# Substitutions in a nanobody against proteasome assembly chaperone 3

The site on proteasome assembly chaperone 3 from Digenea posed a problem of mixed chemistry: strands rich in leucine and isoleucine lay beside loops bearing aromatic, polar and charged groups. A binder had to cover nonpolar surface without leaving polar groups buried and unpaired.

Target sequence: MKFPVTSTTELALLDGDVHIHILKIEFSDHLIISLSENGKLGDLVLSIKQHDPASLTGNPMIVRSVDTRTILGVEKMNSHLLTRQIEQALNTEKTILVSTNLRKDVSFKDAQLICERLTEM

Starting nanobody sequence: EVQLVESGGGLVQPGRSLTLSCAASGFTSDLPLVGWYRQAPGKQRELVALIFNDNTFYADSVKGRFTISRDNAKNSIYLQMNSLRPEDTALYYCAKGPLDPNGPSGDSGDYWGQGTQVTVSS

Computed backbone of the complex, before any changes:
């Protein structure tokens, strides 16, 4: 049995001299990611990759889409953008849930750092 | 403060069923993440099942046999265990996040019970 697999790390963000805790829990069909300054869960955004039936035929014209929804907490554009960036960076067929408990919006450059760390985890 | 008390463990034969209960007190409406962990002798504690908001997740070893559920009216979390196997023998804990594979850090009894023993043996 391989799942769940859990990994944790810390990352120093460039903007605001902030250290965050990153928790990644991987299941066979889902991925849960928590980004927080204090280890507590915050707003929760769900990412679902839309799978086009034409992918079964190998058609290169198929464009995947990603739907994101706030399922707990406050609706924020930055959380949705961060979740989409994470989905793109990890490029997994799994459904992704991202919890953020951060005092400030994450800058684009810091989102790149988060994504790089998640791919190394 | 939140207190979690597990019950329903016991000695059962392989193939039988058990239902574990977790009574939560001091519950707030902000409890989106609850789950069951287990620890077998000589092994690390492992996540068995969780509810995250309205979604349920299972370890591969129990998927299709175990079902986690919640009854908000009773402030209770349940683990229905069917088709029990000797390898399911463990001390089972109810927990509120975070979801570390070793469970909460153990610095607060409010988030972590003493567990209920399940033994599956002929």
């Amino acid at each position: 049995m391989k799942f769940p697999v859990t990994s944790t790390t810390e990352l120093a963000l460039l903007d605001g001299d902030v250290h965050i805790h990153i928790l990644k829990i991987e299941f066979s069909d889902h991925l849960i990611i928590s980004l927080s300054e204090n280890g507590k869960l915050g707003d929760l955004v769900l990412s679902i990759k839309q799978h086009d039936p034409a992918s079964l035929t190998g058609n290169p014209m198929i464009v995947r889409s990603v739907d994101t929804r706030t399922i707990l907490g406050v609706e924020k554009m930055n959380s949705h953008l961060l979740t989409r960036q994470i989905e793109q960076a990890l490029n997994t067929e799994k459904t992704i849930l991202v919890s953020t408990n951060l005092r400030k919006d994450v800058s684009f450059k810091d989102a790149q750092l988060i994504c790089e760390r998640l791919t190394e985890m | 403060e939140v207190q979690l008390v597990e019950s329903g463990g016991g000695l059962v034969q392989p193939g039988r069923s058990l239902t574990l209960s977790c009574a939560a007190s001091g519950f707030t409406s902000d409890l989106p993440l609850v789950g069951w962990y287990r620890q077998a002798p000589g092994k690390q504690r492992e996540l068995v099942a969780l509810i995250f908001n309205d979604n349920t997740f299972y370890a591969d070893s129990v998927k299709g046999r175990f079902t986690i559920s919640r009854d908000n009216a009773k402030n209770s979390i349940y683990l229905q265990m069917n088709s029990l196997r000797p390898e399911d023998t463990a001390l089972y804990y109810c927990a509120k996040g975070p979801l570390d594979p070793n469970g909460p850090s153990g610095d607060s009894g409010d988030y972590w019970g003493q567990g209920t023993q399940v033994t599956v043996s002929s």

All structures, and every gain, loss or lack of change in binding, were computational estimates rather than measurements. Each mutant was made from and compared with the reference, the best design up to that point.

## A59->D

Computationally, the binder carrying A59->D bound less favorably than the reference. In CDR2, A59 had made slight contact with target F3 and P4, whereas the mutant could not be placed reliably. A larger, charged side chain may have been poorly tolerated beside these nonpolar residues. Alanine was retained.

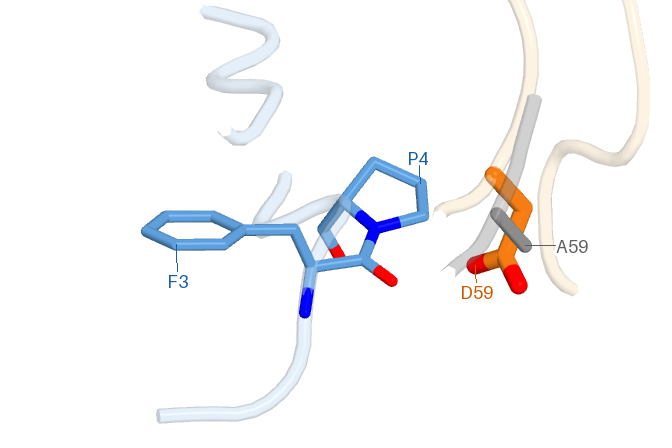
A59->D is shown with target F3 and P4, with the old side chain gray, the new one orange and target residues blue. Each close-up shows one of several predicted models, with close polar atoms joined by dashes; some don't hold up in repeat predictions, and the text doesn't count them.

## F57->Y

In the presence of F57->Y, predicted binding was diminished. The CDR2 phenylalanine had rested against target F27, H30, I32 and L97, and no dependable binding geometry emerged with tyrosine. Tyrosine adds only a hydroxyl, which suggested that this largely nonpolar patch lacked room or a hydrogen-bond partner for it. The reference stood.

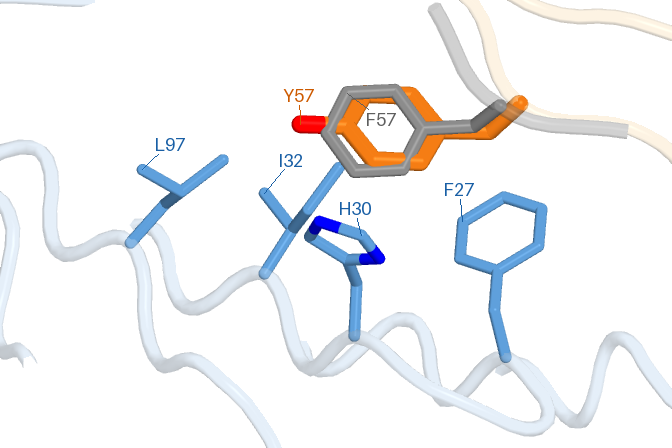
F57->Y is shown with target F27, H30, I32 and L97.

## P101->H

The predicted consequence of P101->H was preserved binding. Proline in CDR3 had lain against target T6, while histidine found no stable partner, so that contact probably contributed little. The substitution was not carried forward.

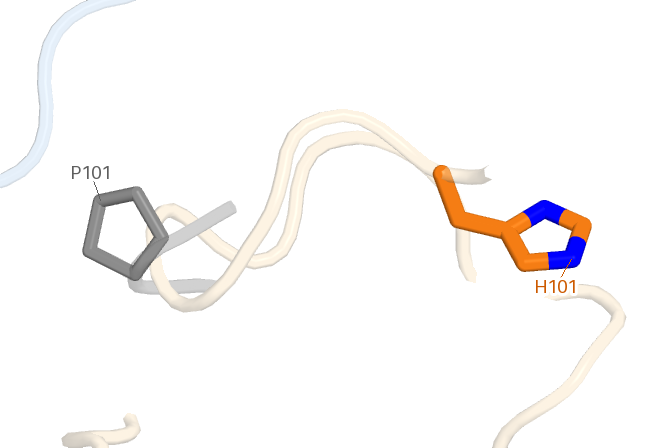
P101->H is shown with the old binder overlaid on the new pose and no target residue near enough to draw.

## L33->K, F57->M and A59->S

Applied to the reference, L33->K, F57->M and A59->S disfavored modelled binding. Binder L33 had contacted target L41, F57 had covered the patch around target F27, and A59 had grazed target F3 and P4. The mutant had no reliable pose and was discarded. Placing a charge beside target L41 was one plausible cost, but the three effects could not be separated.

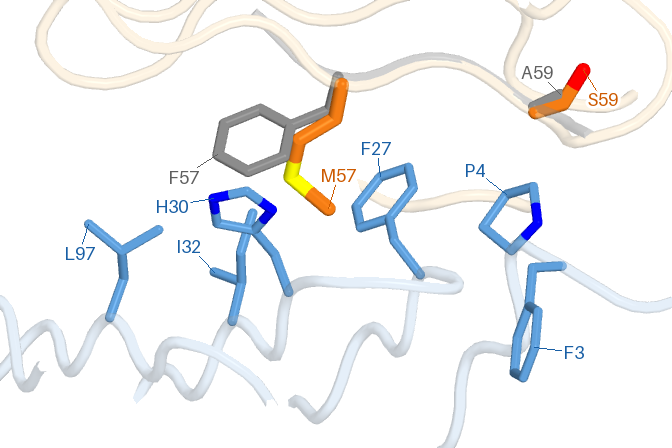
F57->M and A59->S are overlaid on the earlier design's pose, with target F3, P4, F27, H30, I32 and L97.

## F52->V

Our calculations indicated that F52->V favored complex formation. The CDR2 phenylalanine had packed against target I32, L41 and L44. Valine only brushed target L44 and L97, and binder L50 lost its contact with target F27. These reduced contacts did not explain the gain, although the bulky ring may have hindered seating of the loop. This mutant became the reference.

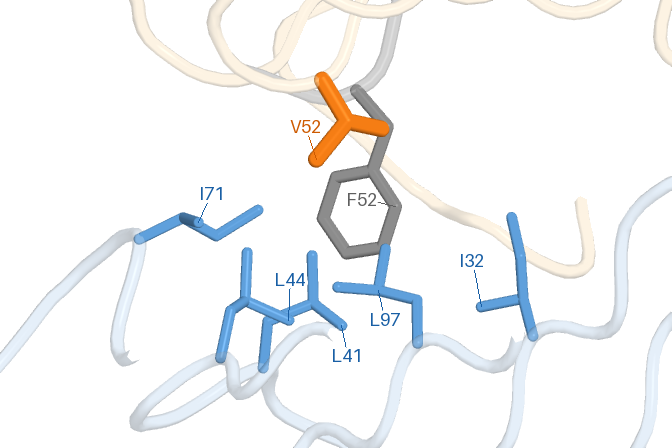
F52->V is shown with target I32, L41, L44, I71 and L97.

## F57->D

Computationally, the binder carrying F57->D bound far less favorably than the reference. The ring had contacted target F27, H30 and I32, and the aspartate mutant could not be positioned with confidence. Lost nonpolar surface and the cost of stripping water from a carboxylate probably both contributed. F57 was kept.

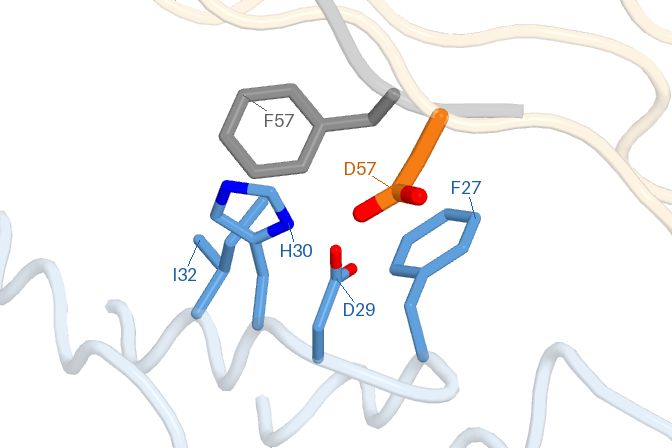
F57->D is shown with target F27, D29, H30 and I32.

## N55->I

In the presence of N55->I, predicted binding was enhanced. Asparagine at this CDR2 position had made no persistent contact, whereas isoleucine lightly touched target H30, L46, I71 and L97. It plausibly extended the hydrophobic face of the loop toward these mostly aliphatic residues. The mutant became the reference, now carrying V52 and I55.

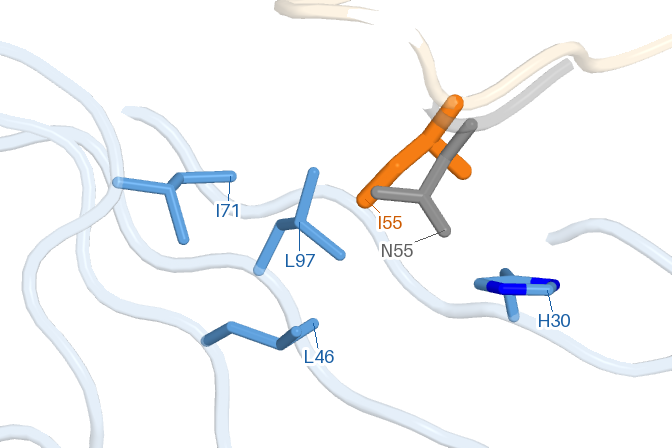
N55->I is shown with target H30, L46, I71 and L97.

## G97->F

The computed consequence of G97->F was weakened binding. Neither residue engaged the target steadily, so contacts offered no explanation. Glycine permits backbone angles that other residues disfavor, and CDR3 may have needed that freedom or its small size. Glycine stayed.

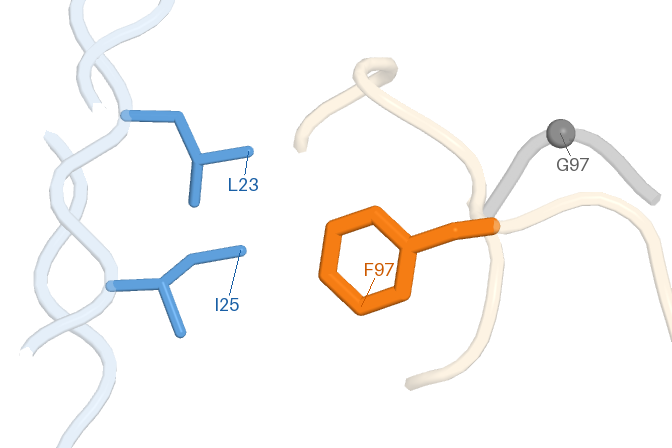
G97->F is shown with target L23 and I25, with the old binder overlaid on the new pose.

## F57->D

Applied to the reference that now contained I55, F57->D strongly disfavored predicted binding. Packing against target F27, H30, I32 and L97 gave way to an uncertain pose. The nearby isoleucine apparently could not compensate for a charge here, and the mutant was dropped.

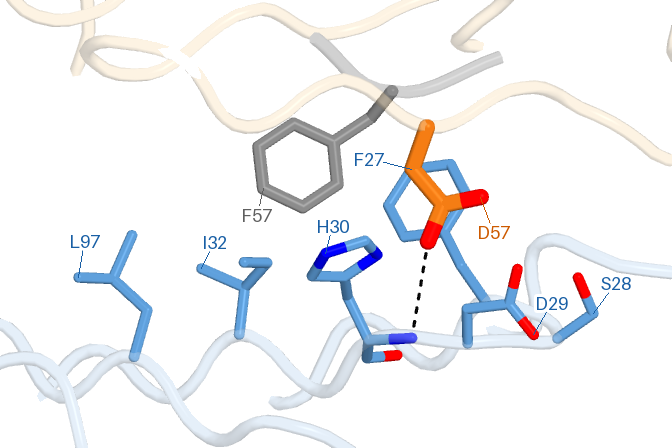
F57->D is shown with target F27, S28, D29, H30, I32 and L97.

## I55->Q, F57->L and D100->Q

Our calculations indicated that I55->Q, F57->L and D100->Q together strongly disfavored complex formation. Binder Q55 exchanged light, mostly nonpolar contacts for a hydrogen bond to target H30. Binder L57 kept target F27, H30 and I32 but lost L97. Binder D100 had packed against target L23, while Q100 only skimmed target L23 and G39.

The pose also shifted, separating binder L47 from target P4 and breaking the hydrogen bond from binder N53 to the backbone of target I71. The new hydrogen bond apparently did not offset these losses, though no single substitution could be blamed. The reference was unchanged.

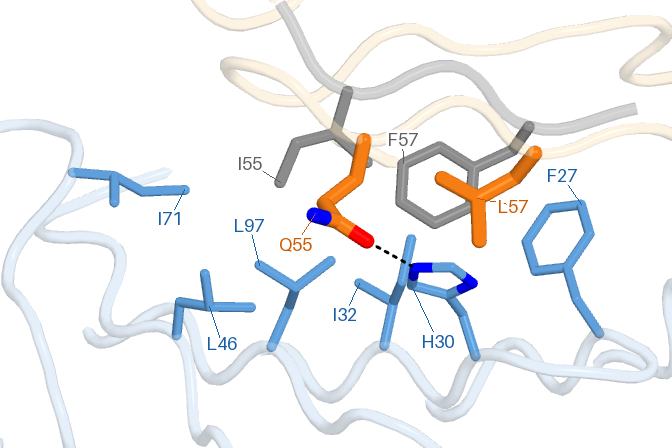
F57->L and I55->Q are shown with target F27, H30, I32, L46, I71 and L97.

## N53->A, F57->L and D110->L

Computationally, the binder carrying N53->A, F57->L and D110->L bound comparably to the reference. Binder A53 packed against target I71 in place of the hydrogen bond to its backbone, and L57 again held target F27, H30 and I32 without L97. Binder position 110 had no steady contact before or after. Both the hydrogen bond and the aromatic ring seemed dispensable in this combination, which was not adopted.

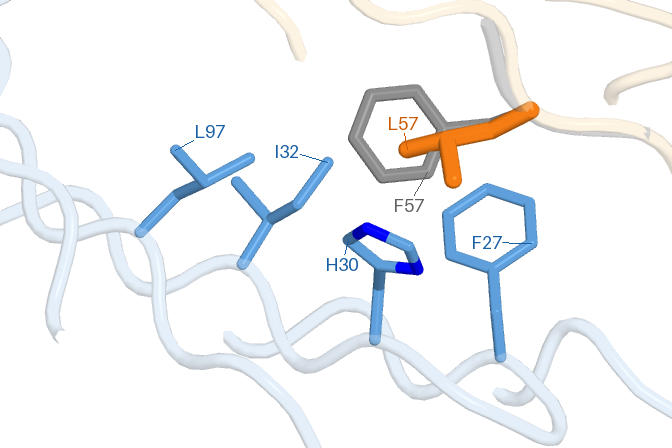
F57->L is shown with target F27, H30, I32 and L97.

## I55->V

In the presence of I55->V, predicted binding was greatly diminished. Valine settled against target H30 but lost isoleucine's light contacts with target L46, I71 and L97. Since the side chains differ by one methylene, reach toward those aliphatic residues seemed to matter beyond hydrophobicity alone. I55 was retained.

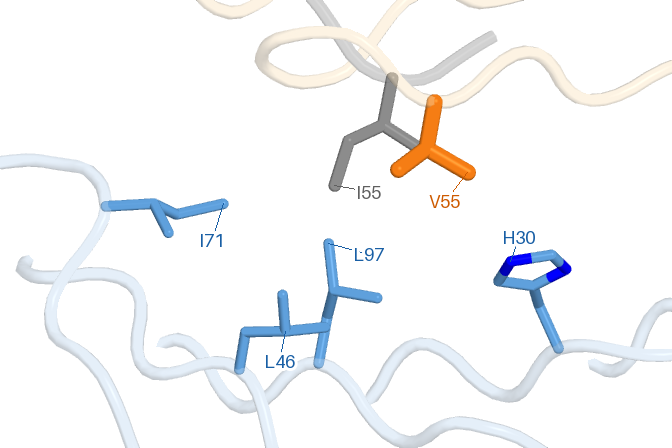
I55->V is shown with target H30, L46, I71 and L97.

## L31->N, F57->L and N102->T

The modelled consequence of L31->N, F57->L and N102->T was strengthened binding. In CDR1, N31 grazed target L72, where leucine had made no steady contact. Binder L57 kept target F27, H30 and I32 but not L97, and position 102 remained without a stable partner.

Elsewhere, binder L47 gained target I25 and V52 gained target I71 and L72, while N53 lost its hydrogen bond to the target backbone. The added nonpolar packing may have produced the gain, which could not be assigned to one substitution. All three entered the reference.

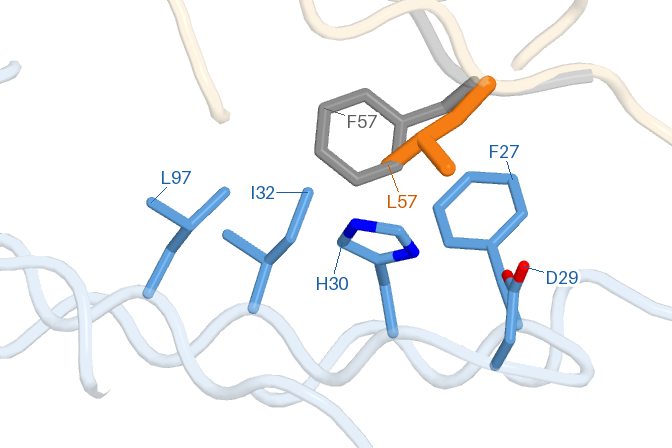
F57->L is shown with target F27, D29, H30, I32 and L97.

## N53->D, L99->R and D100->Y

Applied to the reference, N53->D, L99->R and D100->Y disfavored computed binding. Binder D53 still grazed target I71 but no longer L72. Binder R99 lost leucine's light contacts with target L23, I25 and G39, and position 100 moved from target T8 to L23. Binder V52 also parted from target I71 and L72, and K96 from target L41. New charges beside aliphatic surface may have loosened the interface. The set was rejected.

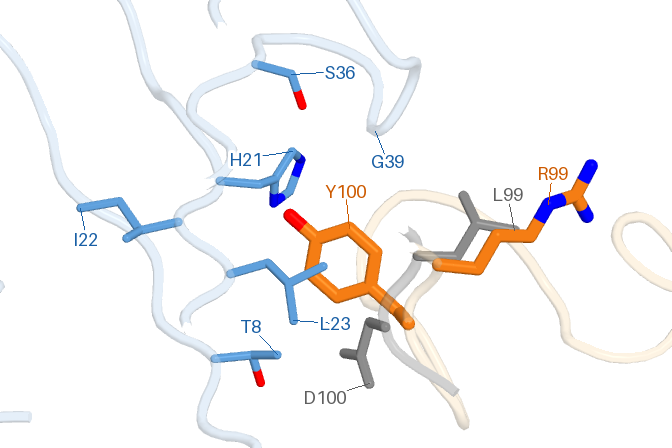
D100->Y and L99->R are shown with target T8, H21, I22, L23, S36 and G39.

## N31->L, P98->Y and Y111->T

Our calculations indicated that N31->L, P98->Y and Y111->T disfavored complex formation. Binder L31 lost the slight contact with target L72, and Y98 lay against target L23 and I25, whereas proline had met I32. Binder T111 lacked tyrosine's hydrogen bond to the target N38 backbone and its packing against target K40.

Binder P32 gained target L72 and K63 hydrogen-bonded to target S28, but L47 lost target I25 and V52 lost target I71 and L72. The combined losses presumably outweighed the gains, and the reference stood.

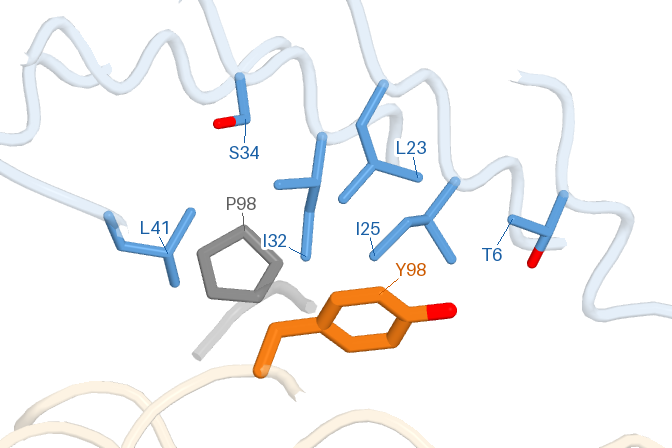
P98->Y is shown with target T6, L23, I25, I32, S34 and L41.

## The resulting design

The best design carried L31->N, F52->V, N55->I, F57->L and N102->T. Its predicted binding was far better than that of the starting nanobody, and its interface was modelled with confidence.

Final sequence: EVQLVESGGGLVQPGRSLTLSCAASGFTSDNPLVGWYRQAPGKQRELVALIVNDITLYADSVKGRFTISRDNAKNSIYLQMNSLRPEDTALYYCAKGPLDPTGPSGDSGDYWGQGTQVTVSS

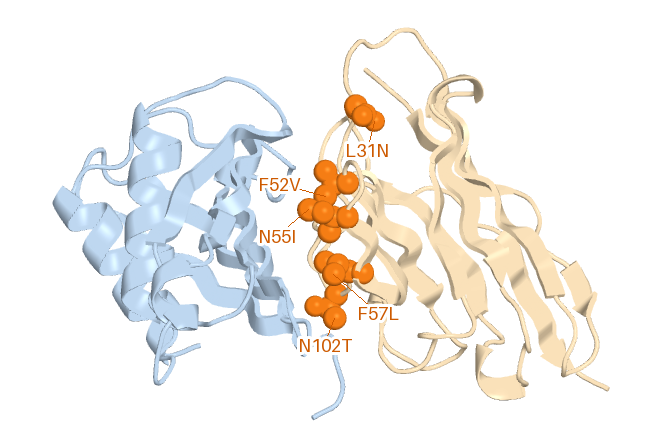
The final complex is shown with the target pale blue, the binder pale orange and side chains that differ from the start as orange spheres.

The predictions favored a nonpolar CDR2 face with closely matched side-chain sizes. Position 52 did better with valine than phenylalanine and ended against target L44, I71 and L72. Position 55 favored isoleucine, which reached target L97, over asparagine or valine. Position 57 accepted phenylalanine or, in combination with other substitutions, leucine against target F27, H30 and I32.

Around this core, binder L47 and L50 covered target F27, L33 and K96 met target L41, P98 met target I32, and D100 met target T8. Binder D60 and Y111 hydrogen-bonded to the target backbone at F3 and N38, respectively. None of these supporting positions was tested alone.

The predictions argued against tyrosine and especially aspartate at binder position 57, aspartate at 59 and phenylalanine at 97. Less certainly, because the substitutions came in groups, they also disfavored new charges at 33, 53 and 99 and the replacement of P98 and Y111.